# Editing a minibinder against a bacterial ATPase

The starting design is a helical minibinder of 75 residues that lies against a bacterial ATPase, mainly through its third and fourth helices. Every structure and binding outcome here is computed, and none has been measured.

Target: MKIKNFFVLTGAMGGGKSAVLKHIRKNNFKCIDEPARQILKEQRRIKGKGVPEKDPELFCQLMLSRSVHLFQSNADYKDTVVFDRGIPDMIAYADLFGIDKNIYMNAAKVYSYNNIVFMFNGIEEIYTTDDERKMNYKAAEKFGFNVKEIYKELGYYVTDVPYMSEEERSSFIIETIEKII

Starting design: MTEEEIAEKVYDIIAGDEDLKEKISIPALFMLSQEPDPEQQFIAIENNLEDNPEALKKAREKLKDLIEEYEKLIS

The predicted pose of the binder on its target:
Amino acid sequence: MKIKNFFVLTGAMGGGKSAVLKHIRKNNFKCIDEPARQILKEQRRIKGKGVPEKDPELFCQLMLSRSVHLFQSNADYKDTVVFDRGIPDMIAYADLFGIDKNIYMNAAKVYSYNNIVFMFNGIEEIYTTDDERKMNYKAAEKFGFNVKEIYKELGYYVTDVPYMSEEERSSFIIETIEKII
Amino acid sequence: MTEEEIAEKVYDIIAGDEDLKEKISIPALFMLSQEPDPEQQFIAIENNLEDNPEALKKAREKLKDLIEEYEKLIS
Repeated sequence: MKIKNFFVLTGAMGGGKSAVLKHIRKNNFKCIDEPARQILKEQRRIKGKGVPEKDPELFCQLMLSRSVHLFQSNADYKDTVVFDRGIPDMIAYADLFGIDKNIYMNAAKVYSYNNIVFMFNGIEEIYTTDDERKMNYKAAEKFGFNVKEIYKELGYYVTDVPYMSEEERSSFIIETIEKII
Repeated sequence: MTEEEIAEKVYDIIAGDEDLKEKISIPALFMLSQEPDPEQQFIAIENNLEDNPEALKKAREKLKDLIEEYEKLIS
């Protein structure tokens, strides 16, 4: 099931995606937030086990179930839908937690977005003396690199979003989408 | 102080204590580092340390000022 008006924003954690998405939403595009934060809040509120610190496999399955629902429930929307991460990102989460990837790979093949995917790479920082922050930046960059390779292996065209202002980055994405549709 | 600044400091305190850090899984520590909401960080830390009363007490003591700062911010 391939939906050509579904576009994915993906990449490194902390790569500026959230700020750019706010600008895209202000331009009247339908935007779908990634399910991870909602699931974390829901599960922690009810003392559920579906969180990374308790049962990361259950957490990932809850994210997959929510992502498939969001994909299907928007399938009849006629205009552009912009997703804050896609189902293929779930393969990268499975890698992060060291869990079996099969169902996430199968879902990524069944539910397909537009071939053009927008990649937010990690922002290079000026050298810092804080070793813990430097280590976390490298981990966030590694996640983004894995996500990029996953989308390429699935046959997507990964388009790097240039390093520029949030408004300029949002304009780049909007203009690219408008040329495709 | 913004929520994101509080969250950054919460992570720095936990990750900067080798005894506490060792008691949190690497994937959970990574997710904690990326969490912008201090309330979610506090819950995650409690969950990670729930079976280790001494570590939990230590974490609560170290985070006390940031918890108070967060409570003022949202009041």

On binder helix 3, P27, F30 and M31 meet a largely hydrophobic target patch that includes Y93, L96, F97 and A139. On helix 4, Q40 and N47 hydrogen-bond to target R44 and E53, respectively. Helix 1 adds a hydrogen bond from Y11 to target N136.

All edits are to the binder. Each variant is built on the current lead, initially the starting design, and compared with it.

## G16A/M31F

Q: How does G16A/M31F stack up against the current lead on predicted binding?

A: Far behind it, with no reliable placement on the target. Binder G16, in helix 1, has no steady contact, whereas M31 nestles against target P52, Y93 and F97. A rigid ring may fit there less well than flexible methionine, though G16A could also contribute.

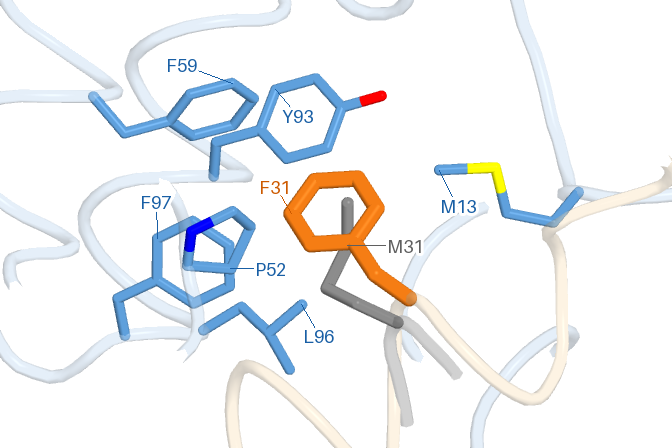
M31F near target P52, Y93 and F97, with the old side chain gray, the new one orange and target residues blue. Dashes in these pictures mark polar contacts in a single prediction; a bond that most other predictions lack is treated as absent in the text.

## E8M/A44Q

Q: Is E8M/A44Q predicted to be better, worse or a tie?

A: Worse. Binder E8 only grazes target R133, while M8 reaches G14, I126 and Y127. Binder position 44, in helix 4, stays marginal. The binder shifts, and its P27 and F30 gain neighbors, but F30 loses target A140 and M31 loses Y93. The new contacts apparently do not repay the disturbance.

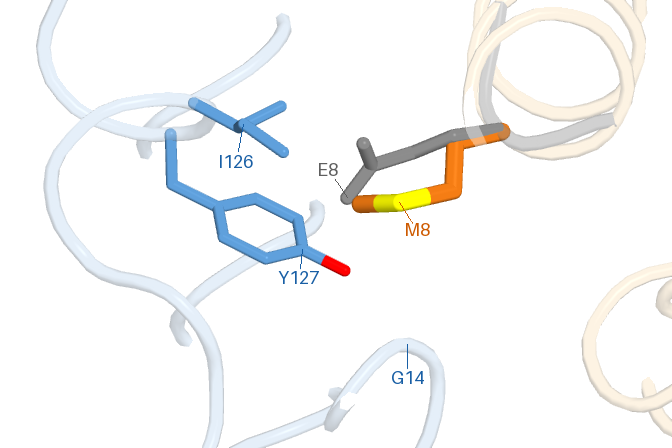
E8M with target G14, I126 and Y127, the old binder laid onto the new pose.

## Y11F/Q40H

Q: Does Y11F/Q40H do anything to predicted binding?

A: Yes, it weakens it greatly, leaving the pose uncertain. Phenylalanine lacks the hydroxyl that binder Y11 can offer target N136, and histidine replaces the glutamine bonded to target R44. Either change could be costly.

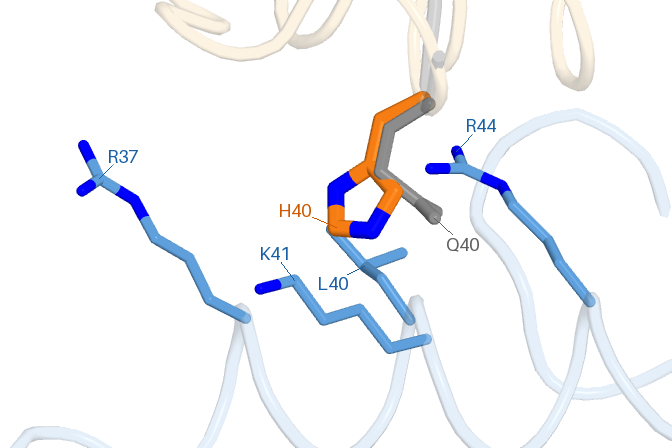
Q40H near target K41 and R44, the variant laid onto the earlier design's pose.

## S33N/Q34T

Q: Is S33N/Q34T predicted to improve on the current lead?

A: No, it is a step backward. In binder helix 3, S33 rests against target N136, but N33 hardly reaches it. T34 keeps the contact with target M13, and binder F30 gains target F143. The looser fit at N136 may matter, as may both new residues' modest helix propensity.

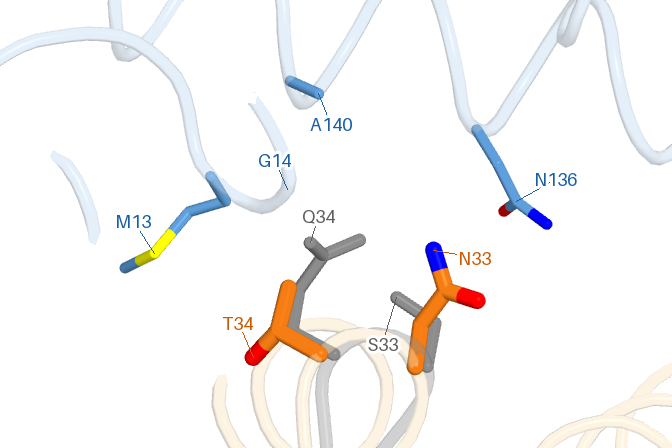
Q34T and S33N with target M13 and N136.

## E8Q/D37Y

Q: Is E8Q/D37Y expected to engage the target more strongly?

A: No, less strongly, and no dependable pose emerges. Binder E8 and loop residue D37 only brush target R133 and K41, respectively. Such faint contacts explain little, though both edits remove negative charge near basic target residues.

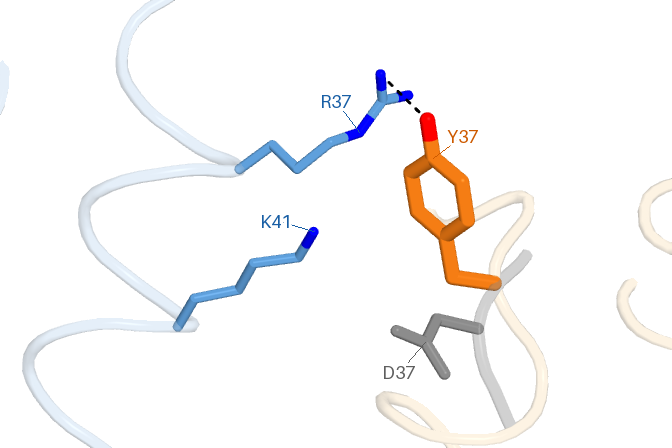
D37Y with target R37 and K41.

## F30L/E50V

Q: How does F30L/E50V change predicted affinity?

A: It lowers it sharply, and the binder's position becomes unclear. Binder F30 spans target M13, L96, A139 and A140, while loop residue E50 skims target K54. Leucine may fill the patch poorly, but its effect cannot be separated from the lost charge.

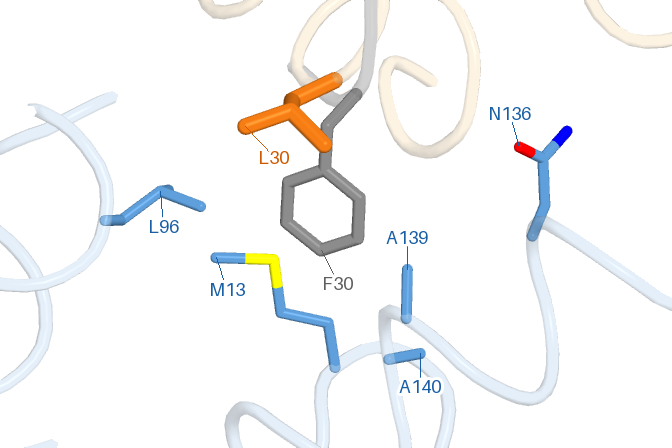
F30L near target M13, L96, A139 and A140, the variant laid onto the earlier design's pose.

## M31R/Q34F

Q: Where does M31R/Q34F stand against the current lead on predicted binding?

A: Behind it, without a trustworthy pose. Arginine brings charge to the site where binder M31 meets target Y93 and F97, and phenylalanine adds bulk where Q34 meets target M13. Either could spoil the fit of helix 3.

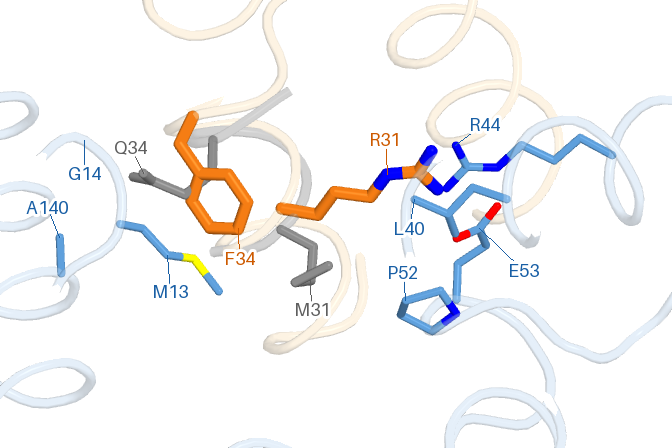
Q34F and M31R near target M13, P52 and E53, the variant laid onto the earlier design's pose.

## D37E/A44Y

Q: Which tag suits the prediction for D37E/A44Y: better, worse or tie?

A: Worse, with the placement unresolved. Binder D37 lies at the fringe of target K41, and A44 just reaches target R44 and E53. Both larger replacements at binder position 44 accompany losses, suggesting limited room, although neither comes alone.

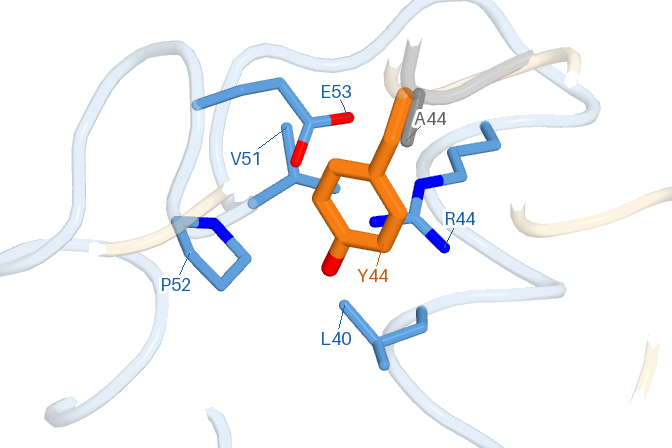
A44Y near target L40, R44 and E53, the variant laid onto the earlier design's pose.

## Y11F/Q40L

Q: Does Y11F/Q40L affect predicted binding at all?

A: Yes, it weakens it severely, and no convincing pose remains. Leucine's side chain cannot hydrogen-bond to target R44 as binder Q40 does. Y11F appears in another large loss here, casting suspicion on the missing hydroxyl, but position 40 changes both times too.

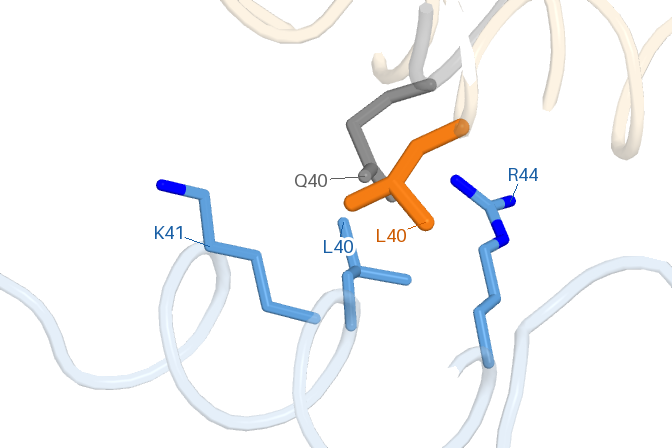
Q40L with target L40, K41 and R44.

## P27K/F30D

Q: Is P27K/F30D a predicted improvement?

A: No, it is a long step backward, with no settled pose. Binder P27 lies against target F97, and F30 against the neighboring nonpolar surface. Burying charges there probably costs too much lost hydration.

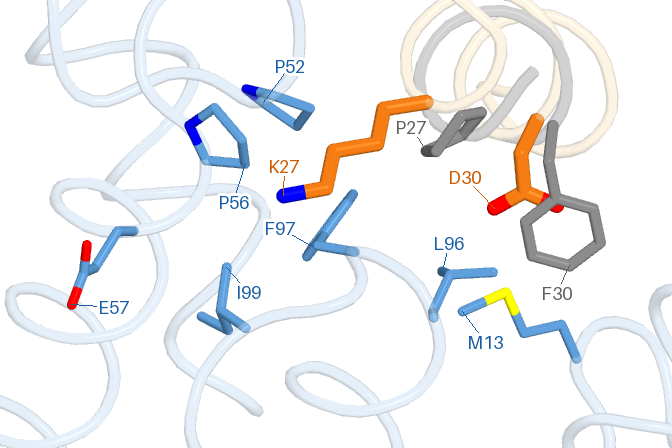
F30D and P27K near target M13, L96 and F97, the variant laid onto the earlier design's pose.

## F30I/P36E

Q: Will F30I/P36E let the binder engage more strongly in the model?

A: No, about as strongly, so the current lead stays. Binder I30 retains only target A139 from the ring's contacts. In the loop, E36 touches target R37 more lightly than proline does, while binder K21 settles against target E132. The contacts do not explain the tie, though attraction between E36 and R37 might compensate.

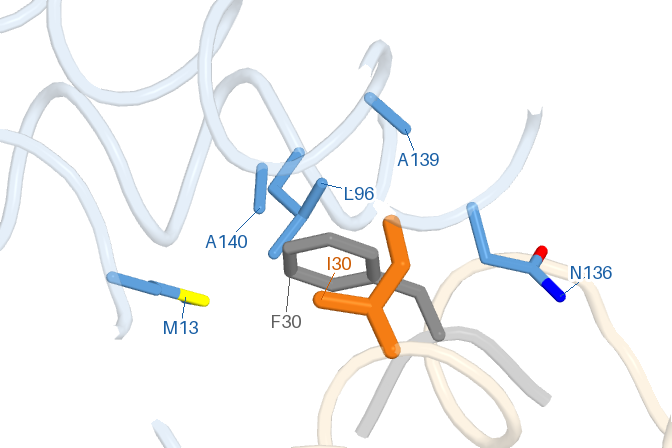
F30I with target M13, L96, A139 and A140.

## S25N/Q40D

Q: What does S25N/Q40D do to predicted affinity?

A: It raises it greatly, and this variant becomes the current lead. Binder loop residue S25 has no steady contact, but N25 hydrogen-bonds to the backbone of target P52 and touches E53. Binder D40 replaces glutamine's hydrogen bond to target R44 with a salt bridge, and trades contact with target K41 for L40.

The pose shifts, bringing binder E8, Y11 and D12 against target N136, M135 and R133, respectively. Binder E18 leaves the like-charged target E132, while M31 loses target P52 and P36 loses R37. Better charge pairing plausibly helps, but the edits share the credit.

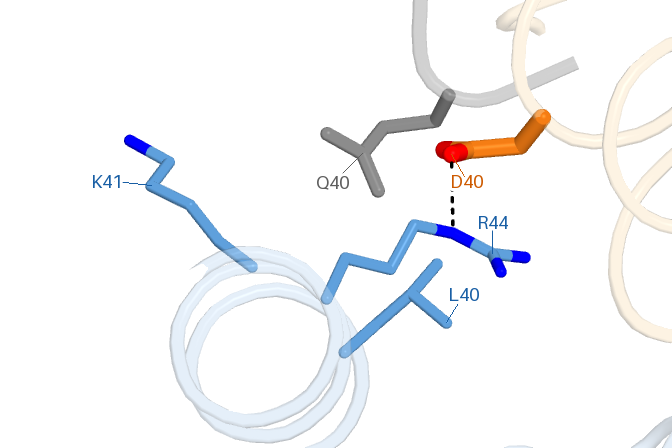
Q40D with target L40, K41 and R44.

## E35Q/P36G

Q: How does E35Q/P36G compare with the current lead on predicted binding?

A: It comes out ahead and takes over as the current lead. Binder E35, in helix 3, sits near the negative target E34. Neutral Q35 should remove that repulsion while lightly touching target E34, A36, R37 and Y93. Binder P36 has no steady contact by now, and G36 grazes target M13, perhaps also relaxing the loop. Binder M31 loses target M63. Neither edit's share is isolated.

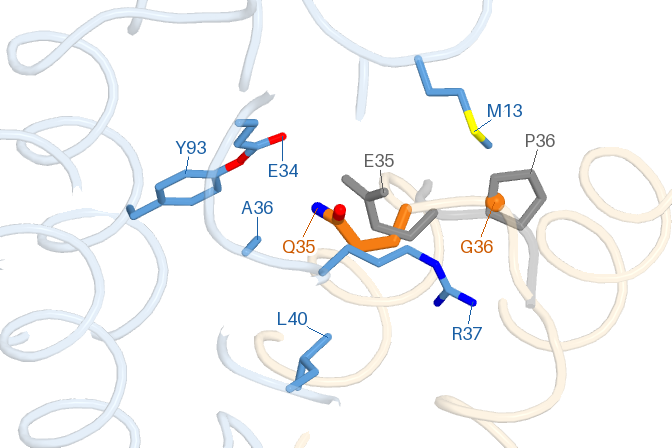
E35Q and P36G with target M13, E34, R37 and Y93.

## D12E/F30I

Q: Better, worse or tie: what is predicted for D12E/F30I?

A: Worse. Binder D12 hydrogen-bonds to the backbone of target N136, whereas the longer E12 merely rests against R133 and N136. Binder I30 keeps target L96 but loses A139, A140 and F143. Binder E8 and S33 also lose their links to target N136, and Y11 loses M135. Since F30I earlier appears in a tie, D12E or the changed pose may matter here.

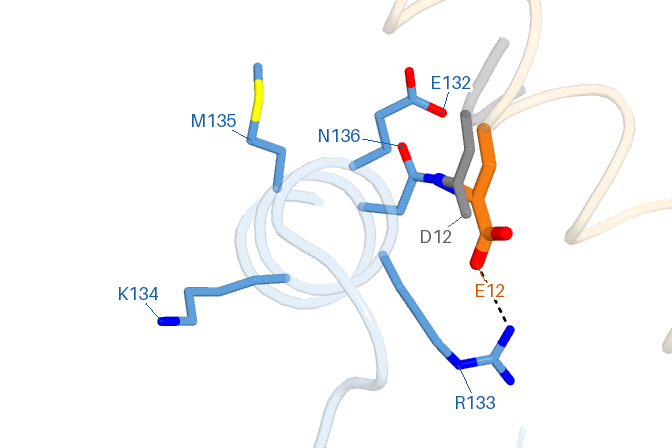
D12E with target R133, M135 and N136.

## I43K/N48H

Q: Does I43K/N48H make any difference to predicted binding?

A: Yes, it weakens it. In binder helix 4, K43 touches target R44 as isoleucine does, but puts positive charge beside it. H48 still contacts target E53 but lacks asparagine's hydrogen bond to its backbone. Binder D37 also loses its salt bridge to target R37. Repulsion and lost bonds could both contribute.

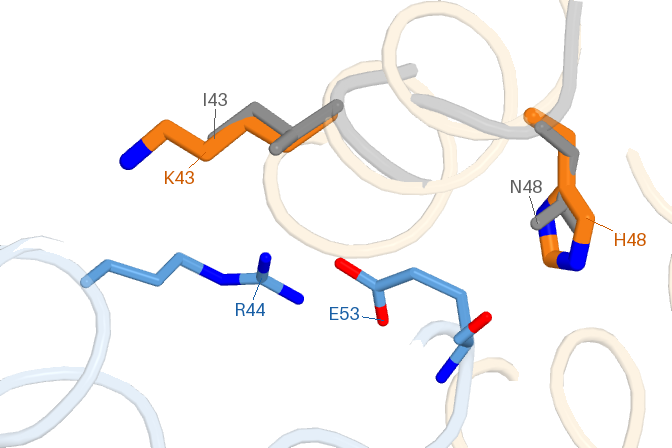
I43K and N48H with target R44 and E53.

## What this target wants from a binder

The best design overall carries S25N/E35Q/P36G/Q40D. It is predicted to bind far better than the start, with a confidently modelled interface.

Final design: MTEEEIAEKVYDIIAGDEDLKEKINIPALFMLSQQGDPEDQFIAIENNLEDNPEALKKAREKLKDLIEEYEKLIS

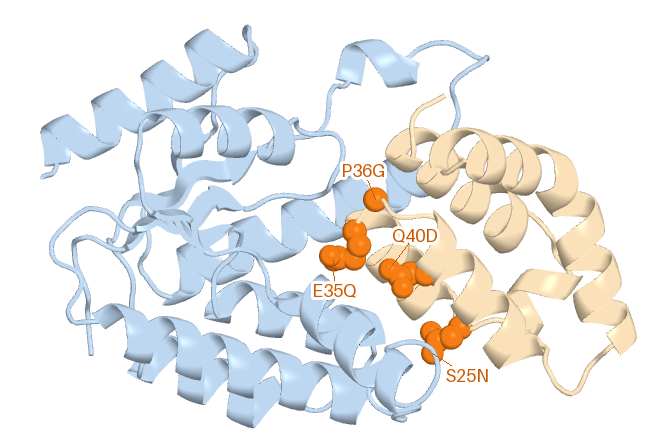
The final complex, with the target pale blue, the binder pale orange and side chains that differ from the start as orange spheres.

Because the edits come in pairs, preferences at single positions are inferences. The predictions favor nonpolar binder residues P27, F30, M31 and L32 against target L40, F59, Y93, L96, F97 and F143. Phenylalanine gives the broadest coverage seen at binder position 30, though isoleucine is tolerated in one setting.

Around that center, they favor matched polar groups: binder D37 and D40 opposite target R37 and R44, D12 and S33 bonded to target N136, Q34 to the backbone of target M13, and N47 and N48 to target E53. They also support keeping binder Y11, a neutral residue at 35 and a small one at 44. Binder N25 and G36 accompany gains, although neither is a steady contact in the final model.

The predictions argue against charges in the hydrophobic patch, like charges beside target E34 or R44, and extra bulk at binder positions 31 and 44.